# Fitting a nanobody to an acidic site on a PemK-like toxin

A surface that mixes acidic and greasy side chains poses a chemical problem: a binder must cover the nonpolar patches without cutting charged groups off from water or a partner. The target here, a PemK-like, MazF-like toxin of a type II toxin-antitoxin system from Halobacteria, offers such a surface, built from helices and loops. All structures and binding outcomes below come from computation rather than measurement.

Target sequence: MTRGQLPNRIRRGDVVWVEDPFGFDASDGTDDPDDHPYVIISTDAHPFHGTEYLAMLITTTERDEAIGVQDTDWEYGSLSKPSYISPWTVVTVKDSALFGYQGQLEPIVVDTAVEQLPPYVGL

Starting nanobody: QVQLVESGGGLVQAGGSLRLSCAASGFIPGPFATAWYRQAPGKEREWVAAIFLLRGTTKYADSVKGRFTISRDNAKNTVYLQMNSLKPEDTAVYYCYVMRRSSYWGQGTQVTVSA

Predicted structure:
Amino acid sequence: MTRGQLPNRIRRGDVVWVEDPFGFDASDGTDDPDDHPYVIISTDAHPFHGTEYLAMLITTTERDEAIGVQDTDWEYGSLSKPSYISPWTVVTVKDSALFGYQGQLEPIVVDTAVEQLPPYVGL
Amino acid sequence: QVQLVESGGGLVQAGGSLRLSCAASGFIPGPFATAWYRQAPGKEREWVAAIFLLRGTTKYADSVKGRFTISRDNAKNTVYLQMNSLKPEDTAVYYCYVMRRSSYWGQGTQVTVSA
Repeated sequence: MTRGQLPNRIRRGDVVWVEDPFGFDASDGTDDPDDHPYVIISTDAHPFHGTEYLAMLITTTERDEAIGVQDTDWEYGSLSKPSYISPWTVVTVKDSALFGYQGQLEPIVVDTAVEQLPPYVGL
Repeated sequence: QVQLVESGGGLVQAGGSLRLSCAASGFIPGPFATAWYRQAPGKEREWVAAIFLLRGTTKYADSVKGRFTISRDNAKNTVYLQMNSLKPEDTAVYYCYVMRRSSYWGQGTQVTVSA
């Protein structure tokens, strides 16, 4: 599945592409914001929902700590390569920086990824 | 290789109880999440309940809150779904789902609730 049009409202579980979410991502020798999709993990409880979201990075790097995304893990949509959510990579993304839509993951997948985060921050 | 074995299904009258078990075997430390799904004939599979390993968080679909309880026995590497006050609309094949680095599905166990 290729990148689609963004939905009218961004929801938890949406997988999106983000233009230059940090300036320092370019320090890896790439300025292309298409390198990494992100899964939205925040809800409308976020104080700036609609303008900003919390997200986790999705990569092709397999690690024991990462949450694999298989075809059956999508409400709809897909990624063409084996993909993994990196729960240690929580970032803020701006709504204005979103430019591509890949689909939405099942709630259980997002819940599983988010459940890994508390130990990383001392809880 | 991860294997999931569901058990505890059967025929029960409305108002009755059943306890489903999901035993994980042939694998590494327990999964990050274990969930139950169900699928009635001619309907889409629906999520029922989940339990998460690290904090023991539980979540339930609205249709089963107060009637079903998910729990985990770490010593047996087994997750249970206690189903009380069963209704005919609870009739379905119940599937265990686990997630660690990958997701795995059990074969399913039939629950039939007669009026």

Numbering runs sequentially along each chain, without an antibody scheme. Substitutions are always in the binder, and each variant is made from the running best and compared with it.

## The helix face and the acidic loop

Problem: What follows from F to S at position 32, T to K at position 57 and Y to E at position 97?

Solution: Predicted binding is greatly reduced, and no reliable complex emerges. In the starting design, F32 in CDR1 covers target I67, T112 and Q116, T57 in CDR2 hydrogen-bonds to target E115, and Y97 in CDR3 leans on target I108. Losing both aromatic rings plausibly exposes nonpolar surface, though the substitutions cannot be judged separately.

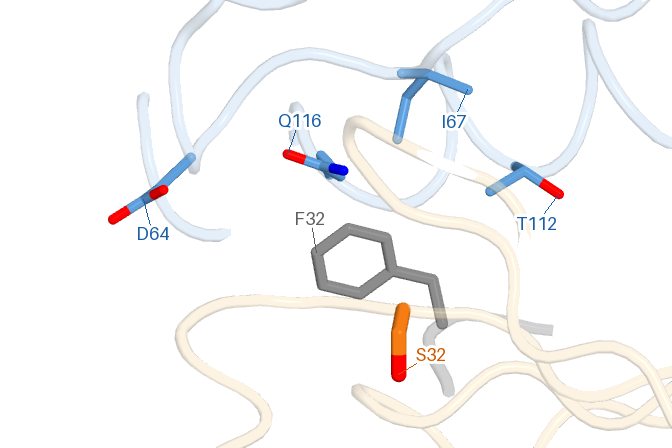
F to S at position 32, with the old side chain gray, the new one orange, and target D64, I67, T112 and Q116 blue. The close-ups each come from a single predicted structure, whose polar contacts are dashed; the text goes by what most predictions agree on, which may be fewer bonds.

Problem: How does CDR3 respond to M to D at position 99, R to G at position 100 and R to I at position 101?

Solution: This is a much poorer predicted binder, with no dependable placement. M99 normally rests against target I67, V109 and T112, while R101 forms salt bridges with target E62 and D64; R100 has no stable contact. Putting an acid by the greasy patch and removing positive charge probably both hurt.

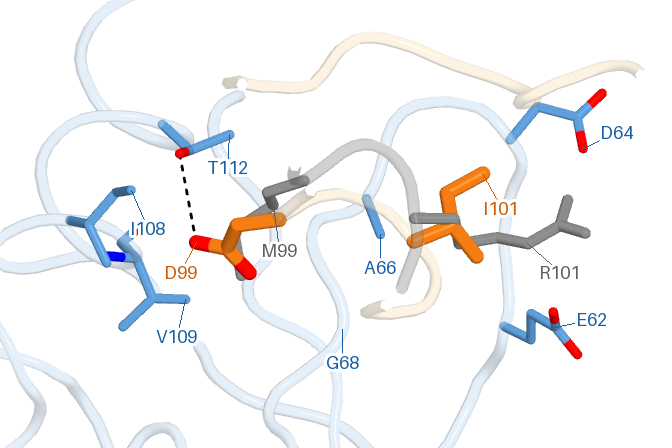
R to I at position 101 and M to D at position 99, near target E62, D64, V109 and T112.

Problem: What does F to Y at position 32 do alone?

Solution: It is predicted to diminish binding sharply. The substitution adds only a hydroxyl to the ring lying against target I67, T112 and Q116, yet the complex becomes uncertain. The contacts do not explain why, and the result speaks only for this sequence background.

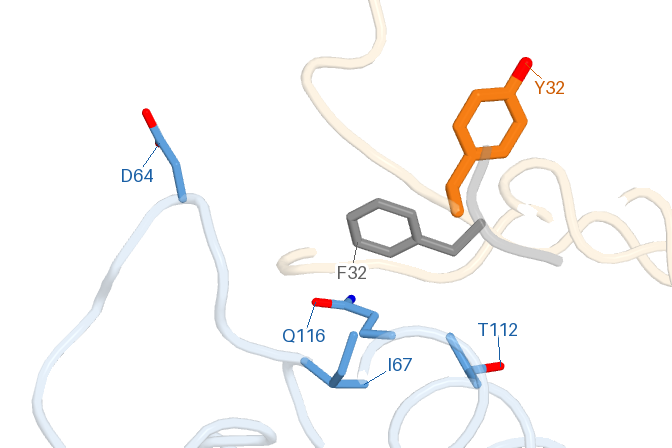
F to Y at position 32, beside target D64, I67, T112 and Q116.

Problem: What about L to N at position 54, R to L at position 55 and R to E at position 101?

Solution: Predicted binding falls steeply, leaving no trustworthy arrangement. L54 ordinarily touches target Q116 and P119, R55 pairs with target E115, and R101 pairs with target E62 and D64. The variant removes both arginines and places an acid where it would face other acids, so repulsion is a likely contributor.

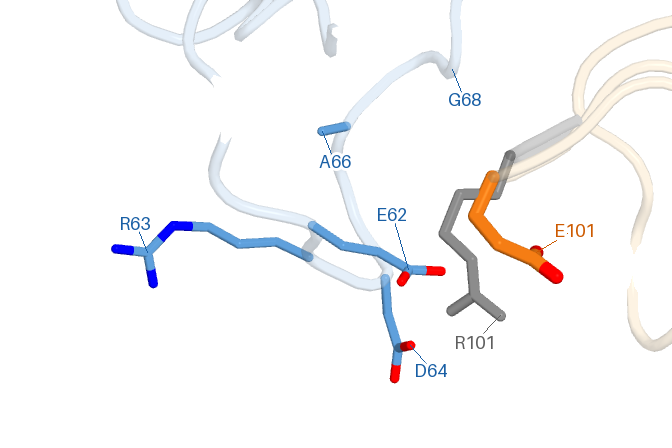
R to E at position 101, by target E62, R63 and D64.

Problem: How do M to Y at position 99, R to K at position 101 and S to K at position 103 fare?

Solution: Predicted binding is reduced. Y99 keeps methionine's contacts and adds a hydrogen bond to the target G68 backbone, and K101 preserves arginine's salt bridges. K103 replaces serine's hydrogen bonds to target Q70 and D73 with a salt bridge to D73. These reasonable-looking contacts leave the decline unexplained.

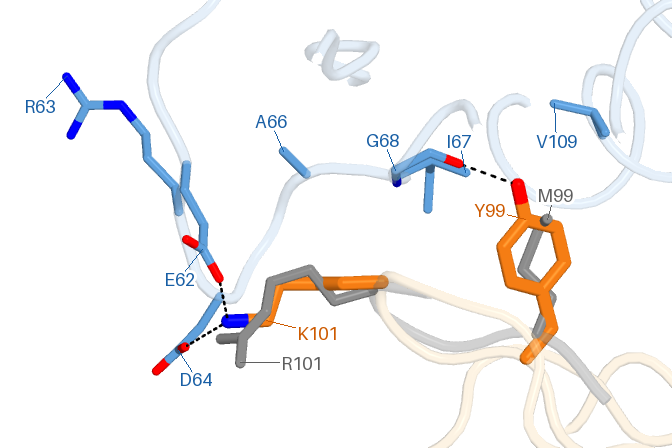
R to K at position 101 and M to Y at position 99, with target E62, D64, I67 and G68.

Problem: What comes of Y to R at position 97, S to P at position 102 and S to Q at position 103?

Solution: The variant is a far poorer predicted binder and finds no convincing fit. It gives up the ring against target I108 and the serine bonded to target Q70 and D73. S102 only grazes Q70, but proline restricts the backbone and could reshape CDR3.

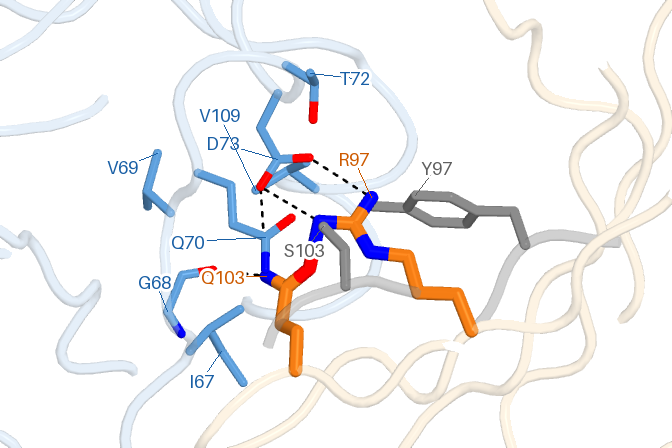
S to Q at position 103 and Y to R at position 97, near target Q70, D73 and V109.

Problem: What is the effect of A to M at position 35, F to M at position 52 and S to Q at position 103?

Solution: Together they are predicted to diminish binding. M52 reaches the same target residues as phenylalanine: I108, D111, T112 and E115. Binder M35, W47 and A50 now meet I108, while Y97 leaves it and A33 leaves T112. Q103 bonds to target G68 and Q70 but not D73. A flexible chain may cover the helix less well than a ring.

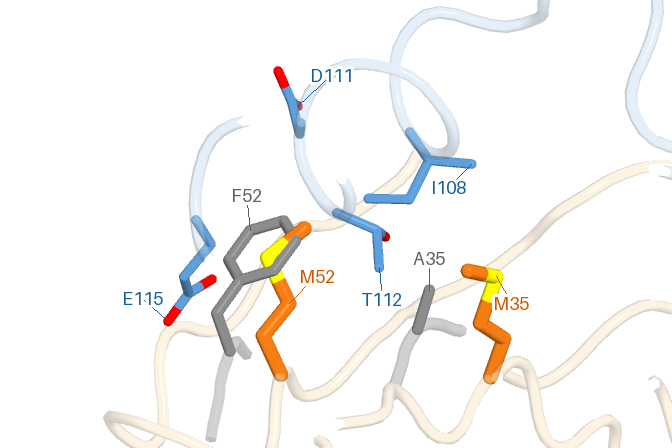
F to M at position 52 and A to M at position 35, against target I108, D111, T112 and E115.

Problem: What happens with F to Y at position 32, T to R at position 57 and M to R at position 99?

Solution: Predicted binding is heavily reduced, with no credible complex. The tyrosine already does this alone in the same background, so little can be learned about the arginines. One replaces the threonine bonded to target E115, and the other puts charge where methionine meets target I67, V109 and T112.

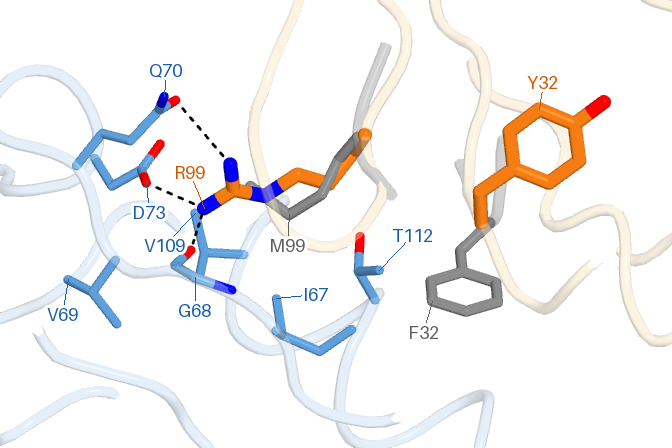
M to R at position 99 and F to Y at position 32, with target I67, V109 and T112.

## CDR2 and CDR3 across the site

Problem: What does L to P at position 54 do alone?

Solution: It is predicted to boost binding, and the variant becomes the running best. Proline keeps leucine's contact with target P119 but releases Q116, which now hydrogen-bonds to the backbone of binder L53. Binder S103 loses its bond to target D73. Proline's rigidity may hold CDR2 in a shape that presents its backbone to the helix.

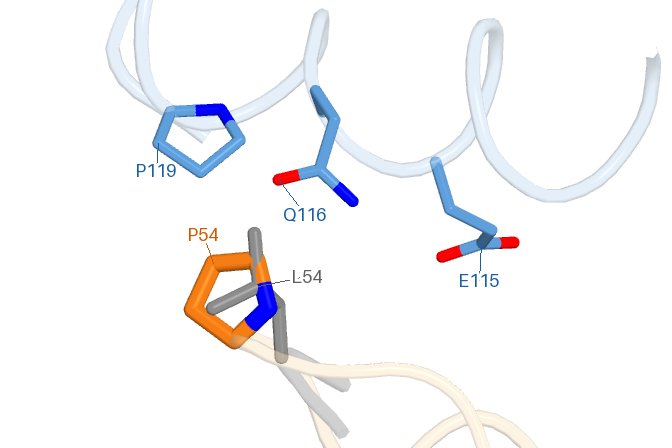
L to P at position 54, beside target E115, Q116 and P119.

Problem: How about R to Y at position 100, R to Y at position 101 and S to T at position 102?

Solution: Predicted binding drops severely, and the placement is unreliable. R100 and S102 only skim the target, but R101 supplies salt bridges to target E62 and D64 and a backbone hydrogen bond to G68. Neutral tyrosines cannot replace the charge, which probably matters beside this acidic loop.

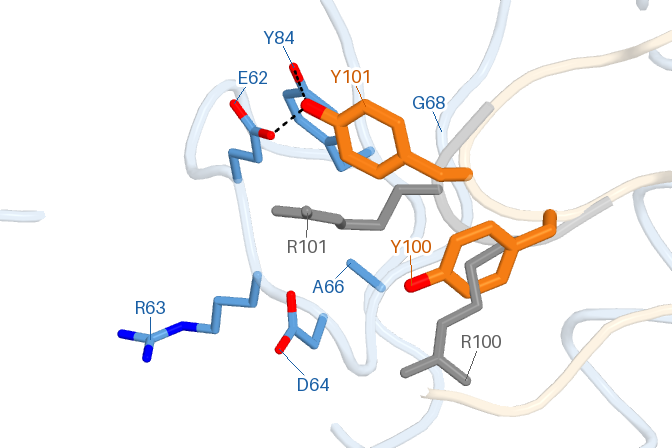
R to Y at positions 101 and 100, near target E62, D64, G68 and Y84.

Problem: What results from M to I at position 99, R to K at position 101 and S to K at position 103?

Solution: Predicted binding is improved, and all three join P54 in the running best. I99 shifts from target I67 and V109 to I108, keeping T112, while binder Y97 leaves I108. K101 retains the salt bridges, and K103 pairs with target D73 and bonds to the G68 backbone. The same lysines appeared in a poorer variant with Y99 and L54, so their surroundings seem to matter.

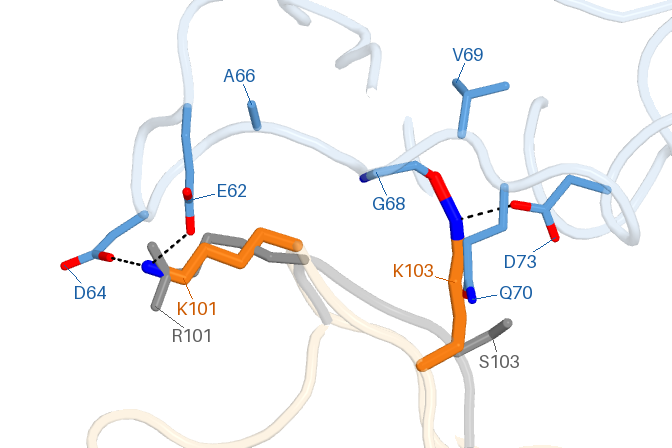
R to K at position 101 and S to K at position 103, with target E62, D64, G68 and D73.

Problem: What follows from A to N at position 33, R to Y at position 55 and R to N at position 100?

Solution: The set is predicted to diminish binding greatly. N33 adds a hydrogen bond to target Q116, N100 bonds backbone to backbone with target G68, and Y55 reaches target P119 and L123. However, position 55 loses its salt bridge with E115, and binder F32 lifts off target E65, I67 and T112. Those losses apparently outweigh the gains.

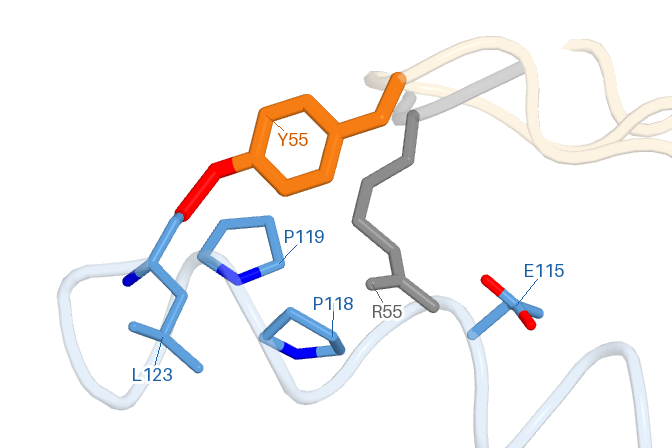
R to Y at position 55, by target E115, P118, P119 and L123.

## CDR1 and the neighbouring helix contacts

Problem: How does the design take F to Q at position 32, T to N at position 57 and K to L at position 103?

Solution: It becomes a much poorer predicted binder. N57 keeps threonine's bond to target E115, but Q32 only brushes the patch that the ring covers, with binder P31 partly filling in. L103 loses the salt bridge to target D73, and both it and K101 lack their bonds to target G68. Weakened contact in both CDR1 and CDR3 is the likely cause.

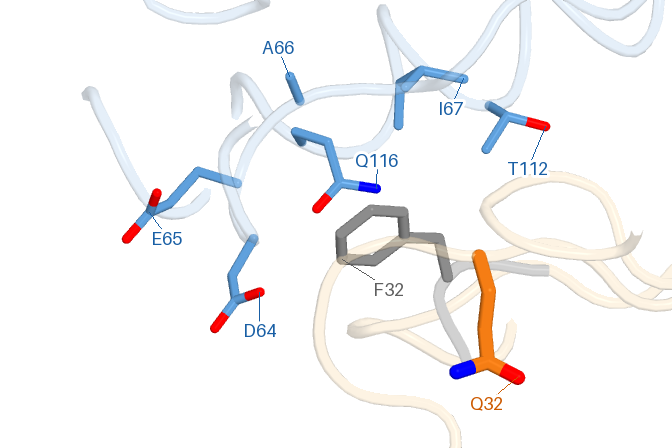
F to Q at position 32, near target E65, I67, T112 and Q116.

Problem: What do L to R at position 53, T to R at position 57 and I to H at position 99 bring?

Solution: Predicted binding is strongly reduced. R53 keeps the backbone bond to target Q116, and R57 gains a salt bridge with E115. H99 abandons target I108 and T112 for I67, V109 and G68, while binder K103 moves from G68 and Q70 toward target T72 and E106. The polar ring may unsettle CDR3.

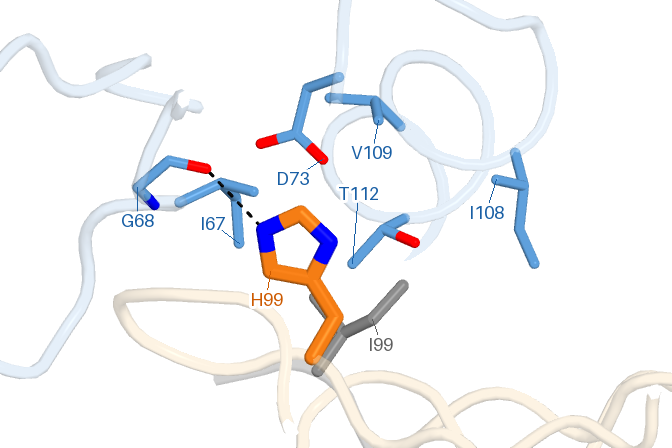
I to H at position 99, among target I67, G68, I108, V109 and T112.

Problem: What happens with I to T at position 28, P to K at position 29 and F to Y at position 32?

Solution: This is a better predicted binder, and all three substitutions enter the running best. Position 28 still makes no lasting contact, but K29 gains a salt bridge with target E65. Y32 keeps phenylalanine's contacts and hydrogen-bonds to the E65 backbone, while binder K101 settles against target A66. Since Y32 alone is damaging in the starting design, its value apparently depends on other substitutions; removing P29 might let CDR1 adjust.

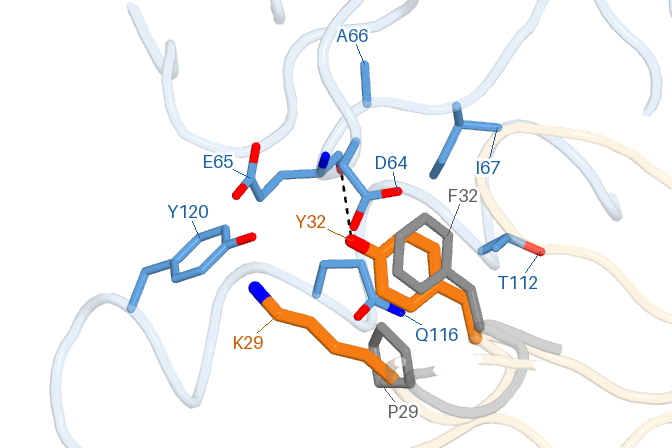
F to Y at position 32 and P to K at position 29, with target E65, I67, T112 and Q116.

Problem: What is the result of A to S at position 33, F to S at position 52 and I to S at position 99?

Solution: Predicted binding suffers a large loss, and no firm docking remains. All three original side chains touch target T112, and F52 and I99 also cover I108. Small polar serines probably leave this central patch poorly filled.

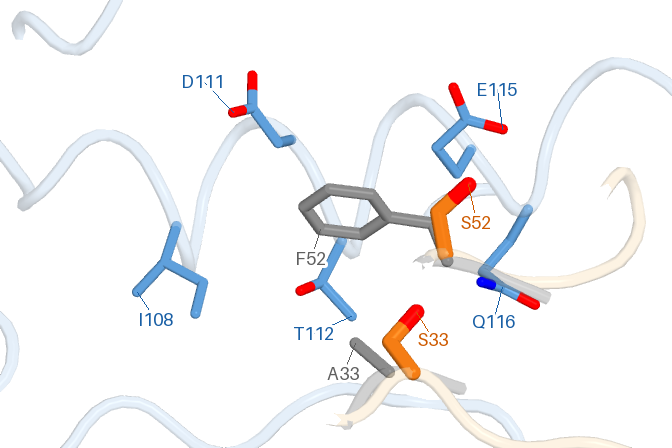
F to S at position 52 and A to S at position 33, laid onto the earlier design's pose beside target I108, D111 and T112.

Problem: How do Y to W at position 32, F to Y at position 52 and L to I at position 53 compare?

Solution: They are predicted to diminish binding. Y52 adds a hydrogen bond to target D111, and I53 keeps the backbone bond to Q116. W32 reaches target A66, which binder K101 leaves, but loses T112 and the bond to the E65 backbone. The larger ring may fit less well, though it is not tested alone.

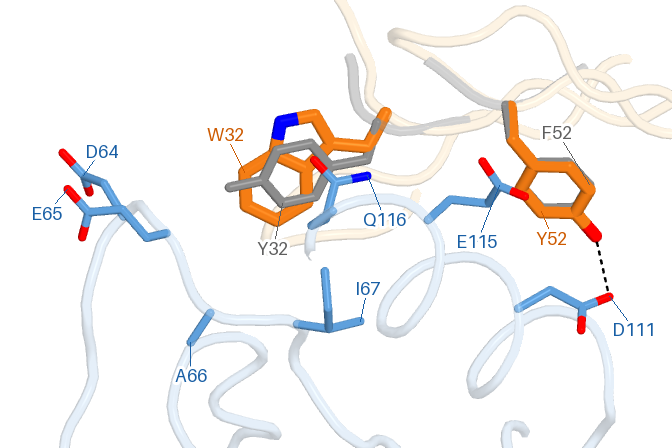
Y to W at position 32 and F to Y at position 52, near target E65, I67, D111 and Q116.

Problem: What about Y to E at position 32, P to L at position 54 and T to H at position 57?

Solution: Predicted binding is much reduced. H57 preserves the bond to target E115, but E32 loses E65 and I67 and scarcely meets the helix. L54 touches target Q116 again as the backbone bond from binder L53 disappears, reversing proline's earlier effect. Losing that bond and the aromatic cover probably explains much of the fall.

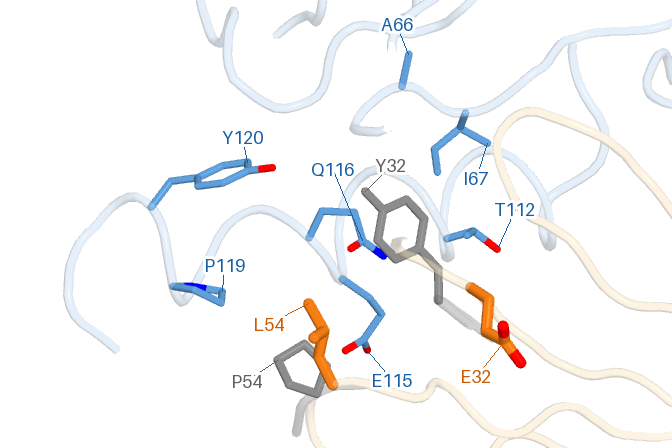
Y to E at position 32 and P to L at position 54, with target I67, T112, Q116 and P119.

## The interface as a whole

The best design carries T28, K29, Y32, P54, I99, K101 and K103. It is a far better predicted binder than the start, with a confidently modelled interface.

Final sequence: QVQLVESGGGLVQAGGSLRLSCAASGFTKGPYATAWYRQAPGKEREWVAAIFLPRGTTKYADSVKGRFTISRDNAKNTVYLQMNSLKPEDTAVYYCYVIRKSKYWGQGTQVTVSA

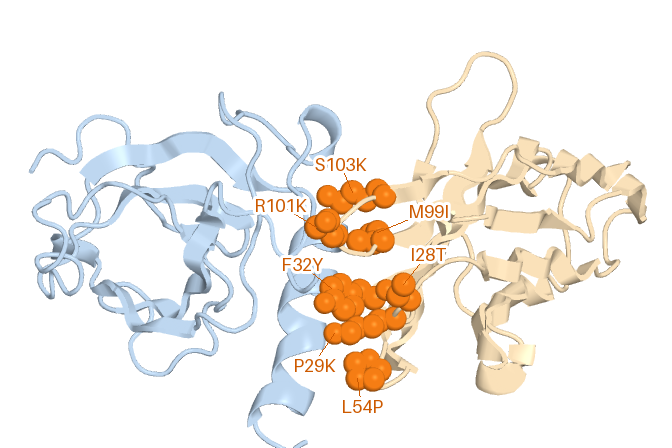
The whole final complex, with the target pale blue, the binder pale orange and side chains that differ from the start as orange spheres.

The predictions favor a nonpolar center, with binder F52 and I99 over target I108 and T112, and A33 alongside. Position 32 suits an aromatic ring against target I67, T112 and Q116, with tyrosine favored only in the later background containing T28 and K29. Proline at 54, the only gain traced to a single substitution, accompanies a backbone bond from binder L53 to target Q116.

Around this center, they favor positive side chains facing target acids: K29 with E65, R55 with E115, K59 with D111, R100 with D64, K101 with E62 and K103 with D73. Binder T57 also hydrogen-bonds to E115, and K101 and K103 to the target G68 backbone.

The predictions disfavor variants that put small polar or charged residues in the center, strip the charge from 55 or 101, or gain new polar contacts at the expense of nonpolar cover. Most of these lessons come from combined substitutions, so they are firmer as a pattern than at any single position.